# Substitutions in a minibinder against Marichromatium orotate phosphoribosyltransferase

The starting design was a 63-residue minibinder that lay against orotate phosphoribosyltransferase from Marichromatium, mainly through its second and fourth strands and its helix.

Starting design: MKLKVEGPDFFMITKNGKEVYIFTVRNSKGRKIAIPVEKNDDGTYDISKSSDYGIELLKKLME

Target: MFRLRALLLPLGVALAISAPVGAETATSADGYQIHYNAIPTATLNPEIASEFKILRSKRRGMLNVGVRGPSEQGMGAPTRARVEVEALTPPSTEATRVPMREITIPERGTVHYVGEFPIEEEQLMVFRIAVTPEGSDQTTKVELEQQFFTED

The two are predicted to dock like this:
């Protein structure tokens, strides 16, 4: 039964055409690639959420930040970084720190930075993300605007 | 309703080596959601195999 797949997404080829791939990535002046995304934690597969000790909830969001070093061919190596995050919930202009924790998977040599926070239906959040890669003296600042939909 | 799908954007790798990517899905009204999807062994992605809640959010986006 695959009627839903055909309606929602023509096989992944269409995705490659529609993606000016800078929407959730940034490149530092010295070539580090920074990947950042926010999702409601209830959208995670339960096994994945359990593995990373993320509480699945329709009232919780998470921000994930990953950093890769400079590379001439493809994606660079996973790189540790100092990651500092503040969040605003418009119309408030008051920024609140989002604590970020490092998640390391030694078997894969990967590292991620995850912060969790409460969310509400249709809540717009603005994340200010500052990343200083290990081995770099440069801090790259990016902003992510995310509206959360939690209604069921 | 017409949906625009962007991605995949790398998200994380599990201990067992499953790669998880984010697809950003937008409707014509400018609303967007981010859906985590596991990459299949053959290198393809199937958003319909997202979590039940992710599918529910996609349905709401089409309304």
């Amino acid at each position: 039964m695959f009627r839903l797949r055909a309606l929602l997404l023509p096989l992944g080829v269409a995705l490659a055409i529609s993606a000016p791939v800078g929407a959730e990535t940034a490149t530092s002046a010295d070539g580090y690639q920074i990947h950042y995304n926010a999702i409601p934690t209830a959208t995670l597969n339960p096994e994945i959420a359990s593995e990373f000790k993320i509480l699945r909830s329709k009232r919780r969001g998470m921000l994930n930040v990953g950093v890769r070093g400079p590379s001439e061919q493809g994606m660079g190596a996973p790189t540790r970084a100092r990651v500092e995050v503040e969040a605003l919930t418009p119309p408030s202009t008051e920024a609140t720190r989002v604590p970020m924790r490092e998640i390391t998977i030694p078997e894969r040599g990967t590292v991620h930075y995850v912060g969790e926070f409460p969310i509400e239906e249709e809540q717009l959040m603005v994340f200010r993300i500052a990343v200083t890669p290990e081995g770099s003296d440069q801090t790259t600042k990016v902003e992510l605007e995310q509206q959360f939909f939690t209604e069921d | 309703m017409k949906l625009k799908v962007e991605g995949p954007d790398f998200f994380m790798i599990t201990k067992n080596g499953k790669e998880v990517y984010i697809f950003t899905v937008r409707n014509s009204k400018g609303r967007k959601i981010a859906i985590p999807v596991e990459k299949n062994d053959d290198g393809t992605y199937d958003i319909s195999k997202s979590s039940d809640y992710g599918i529910e959010l996609l349905k709401k986006l089409m309304e």

Binder Phe11 and Met12 met a patch including target Ile39, Phe52, Met62 and His112. Binder Ile33 and Leu57 rested on target Phe149, and binder Tyr53 lay against target Thr43.

All structures and effects came from comparing computed models, and none was measured. Each design below carried the binder substitutions in its heading and was compared with the reference, the best design up to that point.

## Isoleucine 22 to histidine

Ile22, on the third strand, touched target Asn37. Histidine made a poorer predicted binder. It kept that contact and added a hydrogen bond, which may not have repaid the cost of partly burying a polar group.

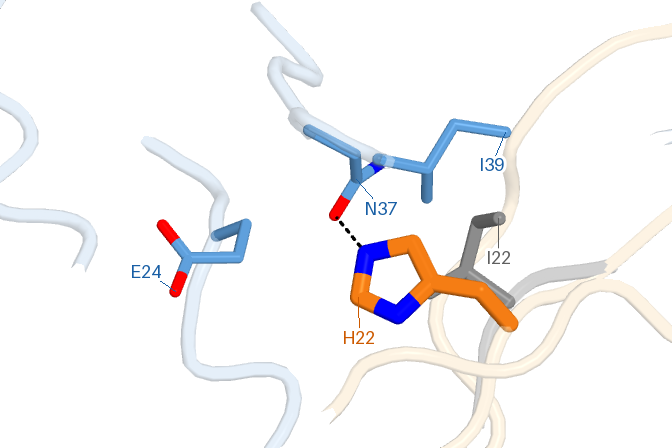
Isoleucine 22 (old side chain, gray) to histidine (new, orange), with target Glu24, Asn37 and Ile39 (blue). These views use one predicted model apiece and draw its polar contacts as dashes; some don't hold up in repeat predictions, and the text doesn't count them.

## Lysine 18 to arginine

Lys18, also on the third strand, had no lasting target contact. The arginine design was a better predicted binder and became the reference. Arg18 formed a salt bridge with target Glu47 and lay against Ile48, probably helped by its longer reach and broad charged group.

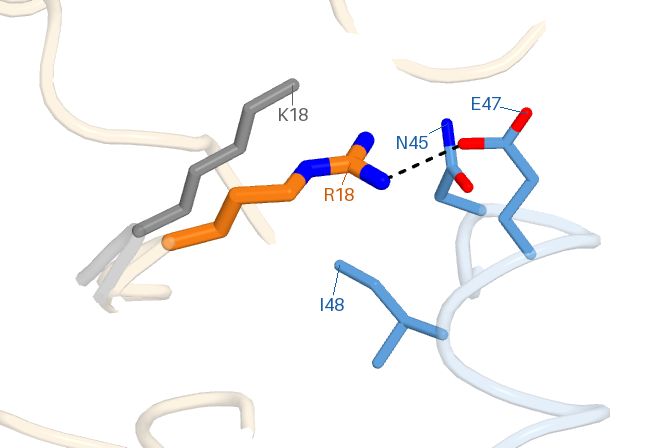
Lysine 18 to arginine, with target Asn45, Glu47 and Ile48.

## Lysine 15 to proline

Loop residue Lys15 made backbone hydrogen bonds to target Glu51 and Arg108 and touched Glu107. The result was a poorer predicted binder. Proline met target Glu51, Phe52 and Ile105 but lost both bonds, plausibly because it lacks an amide hydrogen and constrains the backbone.

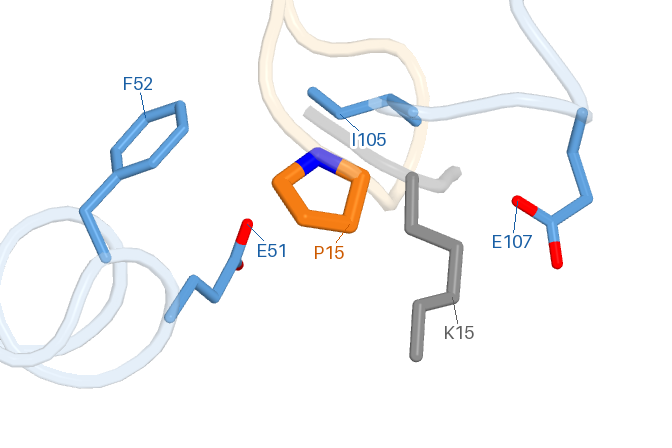
Lysine 15 to proline, with target Glu51, Phe52, Ile105 and Glu107.

## Tyrosine 45 and serine 48 to phenylalanine, serine 51 to threonine, glutamate 56 to lysine

Loop residues Tyr45 and Ser48 had no steady partners. Ser51 hydrogen-bonded to the backbone of target Thr43, and helix residue Glu56 grazed target Lys58 and Glu151. This design was a better predicted binder, and all four substitutions were carried forward.

Thr51 kept the bond and also reached target Asn45. Lys56 bonded to the backbone of target Glu151, despite the nearby positive charge of target Lys58. Neither phenylalanine engaged the target, and the gain could not be assigned to any one substitution.

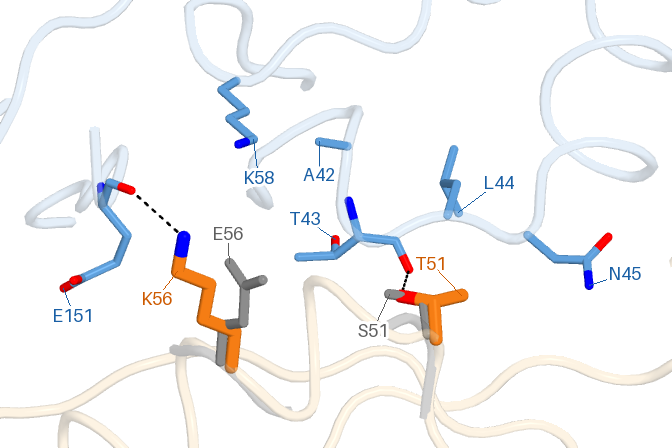
Serine 51 to threonine and glutamate 56 to lysine, with target Thr43, Asn45, Lys58 and Glu151.

## Phenylalanine 11 to valine

Phe11, on the second strand, covered target Asn37, Ile39, Met62 and Asn64, with backbone bonds to Asn64 and His112. Valine gave a comparable predicted binder and was not adopted. Of those contacts, only packing against Asn64 survived, leaving the tolerance unexplained.

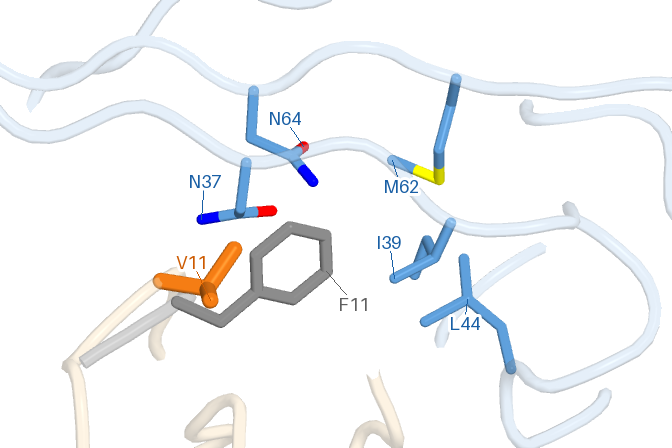
Phenylalanine 11 to valine, with target Asn37, Ile39, Met62 and Asn64.

## Isoleucine 13 to leucine, threonine 14 to lysine, glutamate 38 to glutamine, tyrosine 53 to glutamate

In the sheet, Ile13 touched target Arg108 and Thr110, while binder Thr14 and Glu38 met target Ile48. Tyr53 sat among target Ala42, Thr43, Lys58 and Thr150. The combination was a much poorer predicted binder and could not be placed reliably on the target. Exchanging a packed ring for a charge was one possible cause.

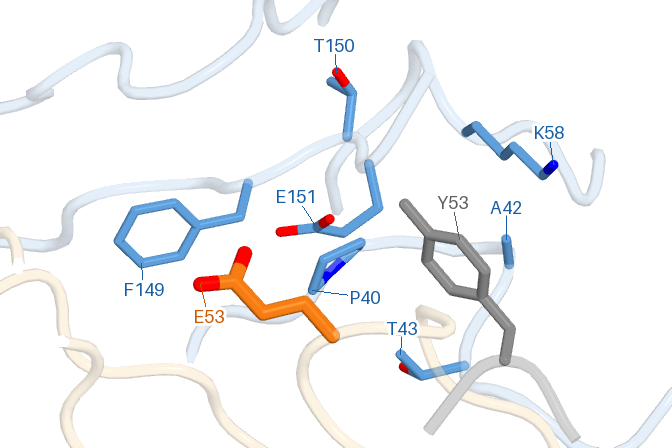
Tyrosine 53 to glutamate, overlaid on the reference pose, with target Ala42, Thr43, Lys58 and Thr150.

## Methionine 12 to serine, lysine 15 to isoleucine, valine 20 to arginine, tyrosine 53 to tryptophan

Met12 lay against target Phe52 and His112, and binder Val20 brushed target Ile48. Lys15 supplied its backbone bonds, and Tyr53 filled the site beside target Thr43. A much poorer predicted binder resulted, with no dependable bound arrangement. Lost methionine packing or crowding by the larger side chains may have contributed.

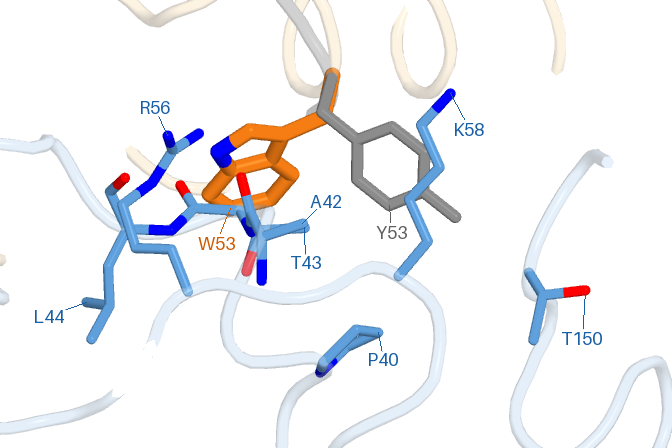
Tyrosine 53 to tryptophan, overlaid on the reference pose, with target Pro40, Thr43 and Lys58.

## Threonine 51 to glutamine

Thr51 bonded to the backbone of target Thr43 and touched Asn45. With glutamine, the design was a poorer predicted binder. Gln51 held no steady contact, suggesting that this loop needed a short hydroxyl side chain to meet the target backbone.

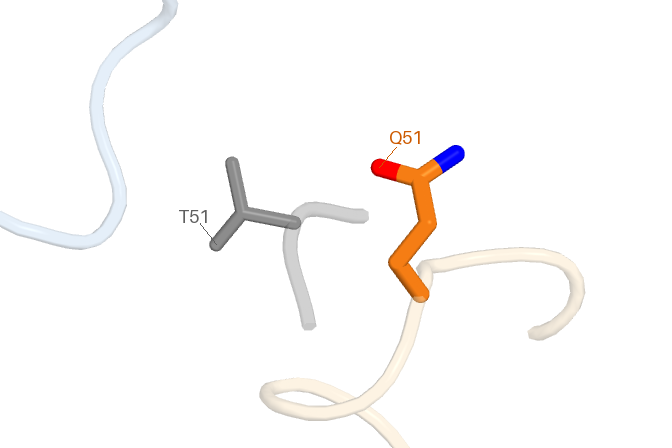
Threonine 51 to glutamine, with the reference overlaid on the new pose and no target residue near enough to draw.

## Arginine 18 to lysine, phenylalanine 48 and threonine 51 to serine, tyrosine 53 to phenylalanine

Arg18 paired with target Glu47, and binder Phe48 had no steady partner. Thr51 bonded to target Thr43, and binder Tyr53 to the backbone of target Phe149 and Thr150. Together the substitutions made a poorer predicted binder.

Lys18 lost the salt bridge, and Ser51 kept its bond but left target Asn45. Phe53 lost its hydrogen bonds while reaching target Pro40 and Glu151. Given the earlier gain from Arg18 alone, its removal probably contributed.

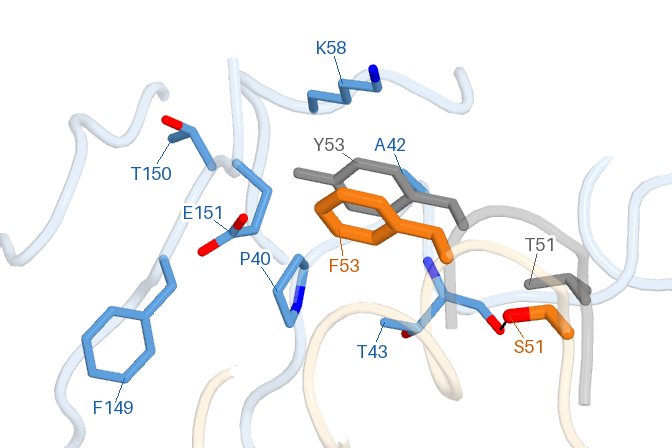
Tyrosine 53 to phenylalanine and threonine 51 to serine, with target Pro40, Thr43, Phe149 and Thr150.

## Isoleucine 13 to leucine, isoleucine 22 to glutamine, arginine 31 to lysine, glycine 54 to serine

Ile13 met target Arg108 and Thr110, and binder Ile22 met target Asn37. Arg31 formed a salt bridge with target Glu122, while binder Gly54 skirted target Thr43. The design proved a poorer predicted binder.

Leu13 kept its partners, Gln22 bonded to target Glu24 and Asn37, and binder Ser54 bonded to the target Thr43 backbone. The salt bridge disappeared, as did binder contacts from Phe10 and Phe11 to target His112. As with histidine, polarity at position 22 may have been costly.

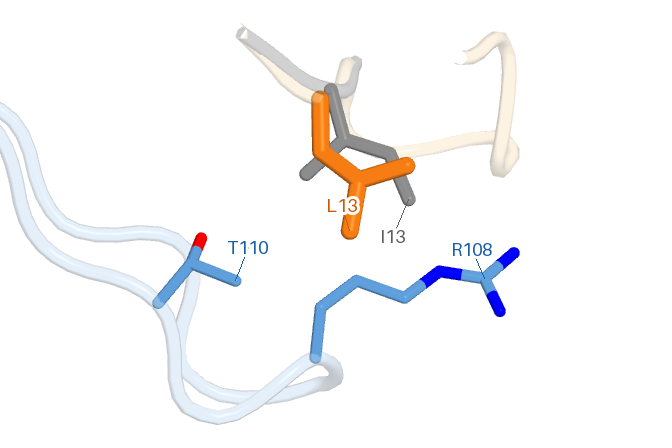
Isoleucine 13 to leucine, with the reference overlaid on the new pose, beside target Arg108 and Thr110.

## Aspartate 9 to threonine

Asp9, on the second strand, only skimmed target Gly22, Ala23, Thr25 and Asn37. Predicted binding was essentially unchanged, and the reference stood. Thr9 made similarly faint contacts, as might be expected at the rim of an interface.

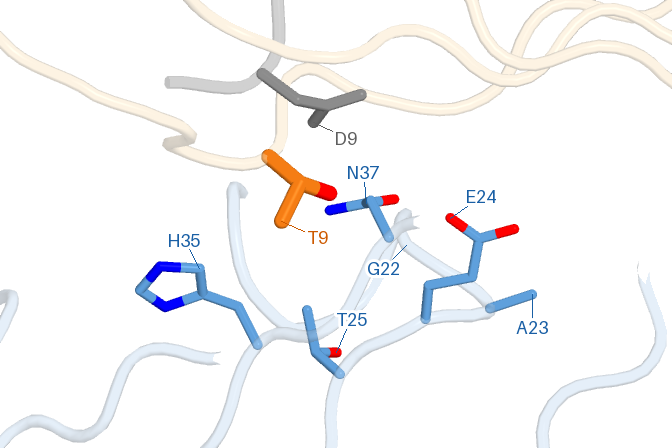
Aspartate 9 to threonine, with target Glu24, Thr25, His35 and Asn37.

## Arginine 31 to valine

Arg31, on the fourth strand, paired with target Glu122 and leaned on Phe149. The valine design was neither a better nor a poorer predicted binder and was set aside. Val31 retained only the Phe149 contact, so the salt bridge appeared dispensable.

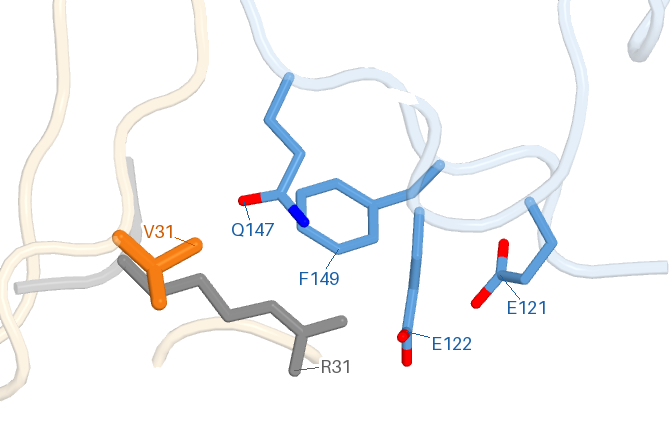
Arginine 31 to valine, with target Glu122 and Phe149.

## Threonine 51 to phenylalanine

Thr51 linked its loop to target Thr43 and Asn45. Phenylalanine yielded a poorer predicted binder. The ring merely grazed Thr43 and could not supply the hydrogen bond, again pointing to a preference for a small hydroxyl side chain.

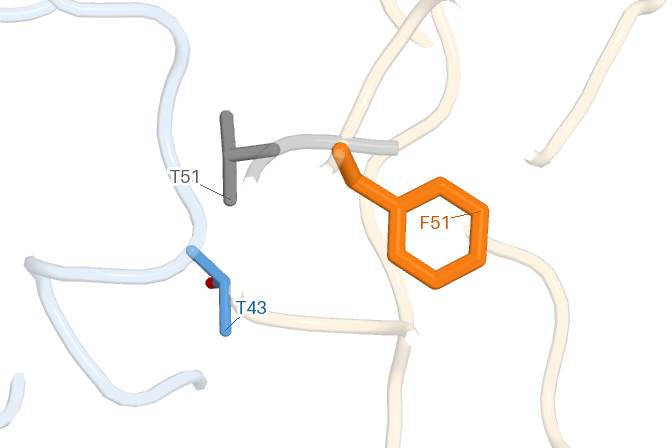
Threonine 51 to phenylalanine, with the reference overlaid on the new pose, beside target Thr43.

## Aspartate 9 to glycine, phenylalanine 11 to tyrosine, tyrosine 53 to isoleucine, leucine 57 to arginine

Asp9 lay at the rim, and Phe11 covered the patch around target Met62. On the helix, Tyr53 sat between target Thr43 and Thr150, and binder Leu57 touched target Phe149 and Glu151. This was a much poorer predicted binder, and it shifted on the target.

Gly9 and Tyr11 made only glancing contacts, and Ile53 retained just target Thr43. Arg57 left target Phe149 and formed a salt bridge with Asp152. Disturbing both packed regions at once probably outweighed that addition.

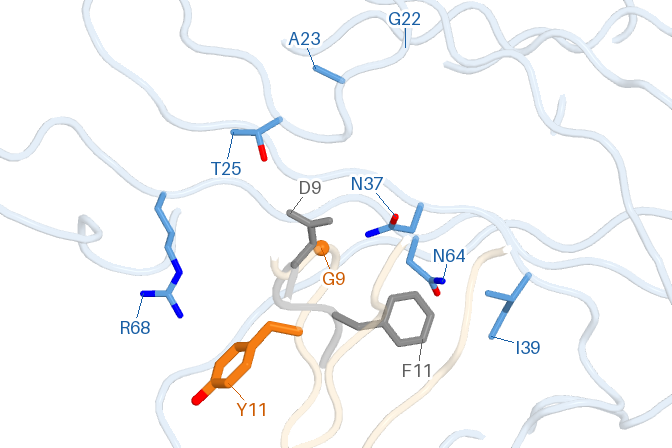
Phenylalanine 11 to tyrosine and aspartate 9 to glycine, with target Asn37, Ile39, Asn64 and Arg68.

## Alanine 34 to serine

Ala34, on the fourth strand, scarcely reached target Ala38, Ile39 and Gln146. Serine produced a similar predicted binder and was not retained. Its hydroxyl found no steady hydrogen bond, perhaps because the side chain was too short.

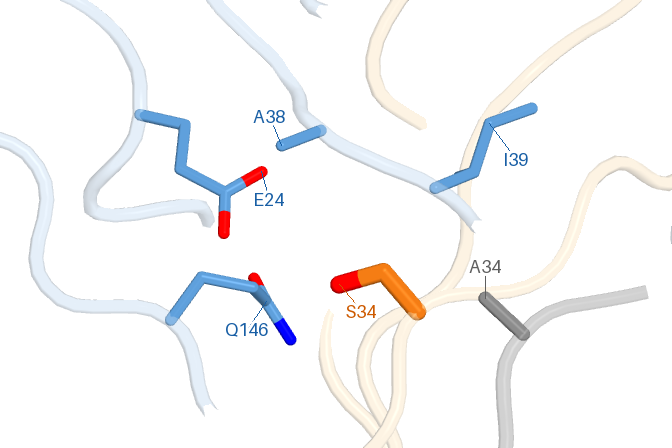
Alanine 34 to serine, with target Glu24, Ala38, Ile39 and Gln146.

## Lysine 15 to arginine

Lys15 touched target Glu107 and made backbone bonds to Glu51 and Arg108. Predicted binding stayed about level, so lysine remained. Arg15 preserved both bonds and added a salt bridge to target Glu107. Taken with the proline result, this suggested that the backbone mattered more than an extra charge pair.

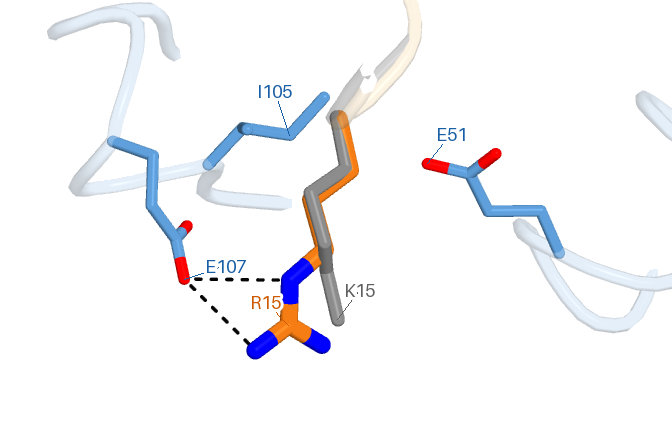
Lysine 15 to arginine, with target Glu51, Ile105 and Glu107.

## Glutamate 6 to proline, asparagine 16 to methionine, arginine 18 and proline 36 to alanine

Glu6 brushed target Ala23, and binder Asn16 made a backbone bond to target Arg108. Arg18 engaged target Glu47 and Ile48, while binder Pro36 rested on target Ile39 and Thr43. The design was a much poorer predicted binder whose position on the target was uncertain. The alanines probably removed useful contacts, and Pro6 may have distorted the first strand.

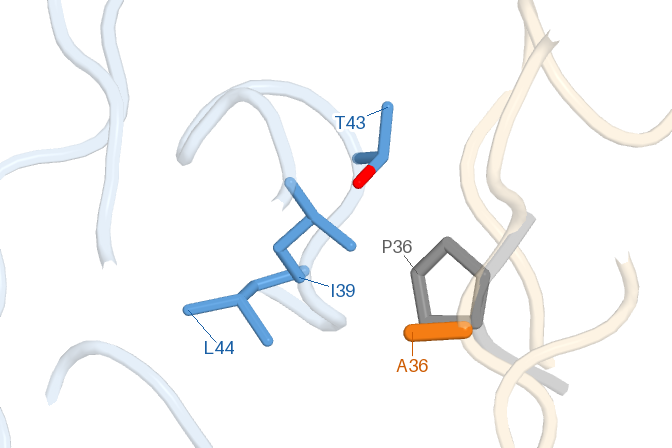
Proline 36 to alanine, with target Ile39, Thr43 and Leu44.

## Alanine 34 to asparagine

Ala34 lay at the limit of contact with target Ala38, Ile39 and Gln146. Asparagine gave a better predicted binder, which became the reference. Asn34 hydrogen-bonded to the backbone of target Ala38, apparently spanning a gap that serine could not.

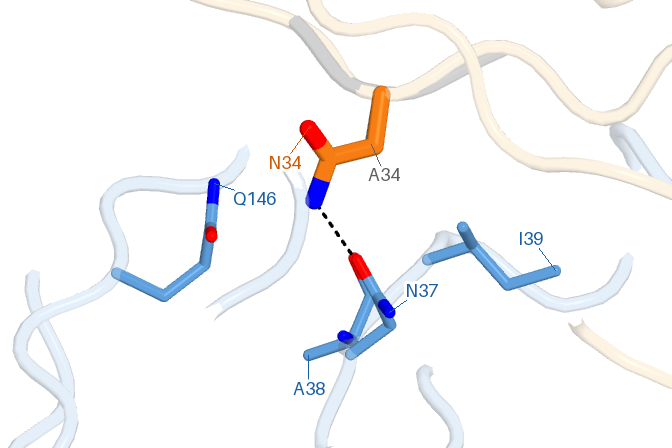
Alanine 34 to asparagine, with the earlier binder overlaid on the new pose, beside target Ala38, Ile39 and Gln146.

## Tyrosine 53 to phenylalanine

Tyr53 nestled among target Ala42, Thr43, Lys58 and Thr150, bonding to the Thr150 backbone. Made alone, this substitution produced a better predicted binder and was kept. Phe53 lost the bond, retained the packing and added target Pro40, suggesting that the site suited a nonpolar ring. The earlier setback involving Phe53 therefore probably arose from the accompanying substitutions, although that design also lacked Asn34.

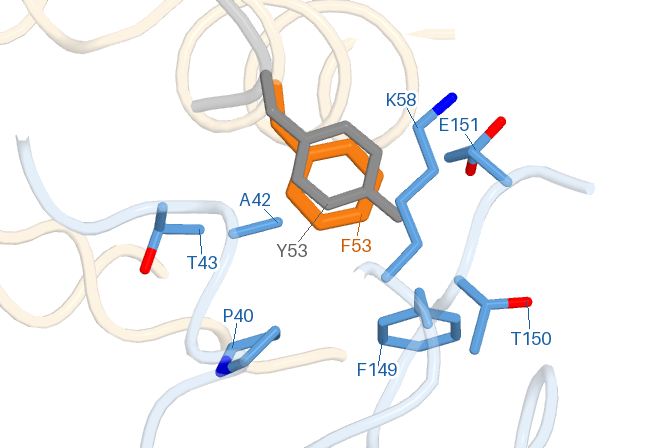
Tyrosine 53 to phenylalanine, with target Pro40, Ala42, Thr43, Lys58 and Thr150.

## The final design and the target's preferences

The last design was the best overall, a much better predicted binder than the start, with a confidently modelled interface. It carried Arg18, Asn34, Phe45, Phe48, Thr51, Phe53 and Lys56.

Final design: MKLKVEGPDFFMITKNGREVYIFTVRNSKGRKINIPVEKNDDGTFDIFKSTDFGIKLLKKLME

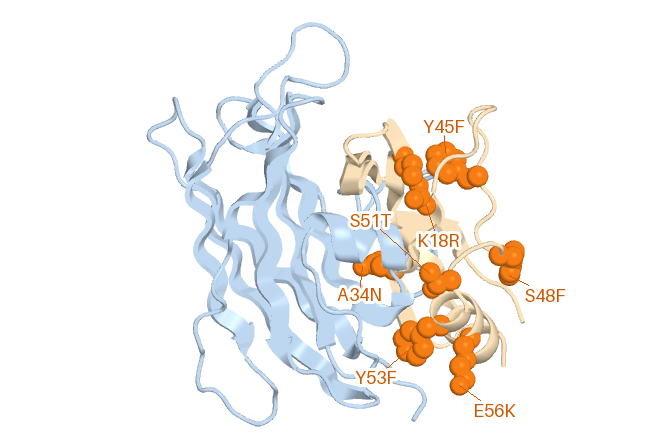
The final complex, with the target pale blue, the binder pale orange and the substituted side chains as orange spheres.

The predictions favored four binder features most directly: arginine at 18 beside target Glu47 and Ile48, asparagine at 34 reaching the target Ala38 backbone, a small hydroxyl side chain at 51 for target Thr43, and phenylalanine at 53 against target Pro40 and Ala42. They also favored preserving the backbone bonds at 15, with either lysine or arginine. Nonpolar binder residues at 11, 12, 13, 33, 36 and 57 supplied much of the remaining modelled packing, though only position 11 was varied alone, and it tolerated valine.

The predictions disfavored proline at 15, polar replacements at 22, long or bulky side chains at 51, and combinations that replaced several packed residues with dissimilar ones. Salt bridges at binder positions 15 and 31 made little predicted difference, so the value of a polar contact appeared to depend on where it sat.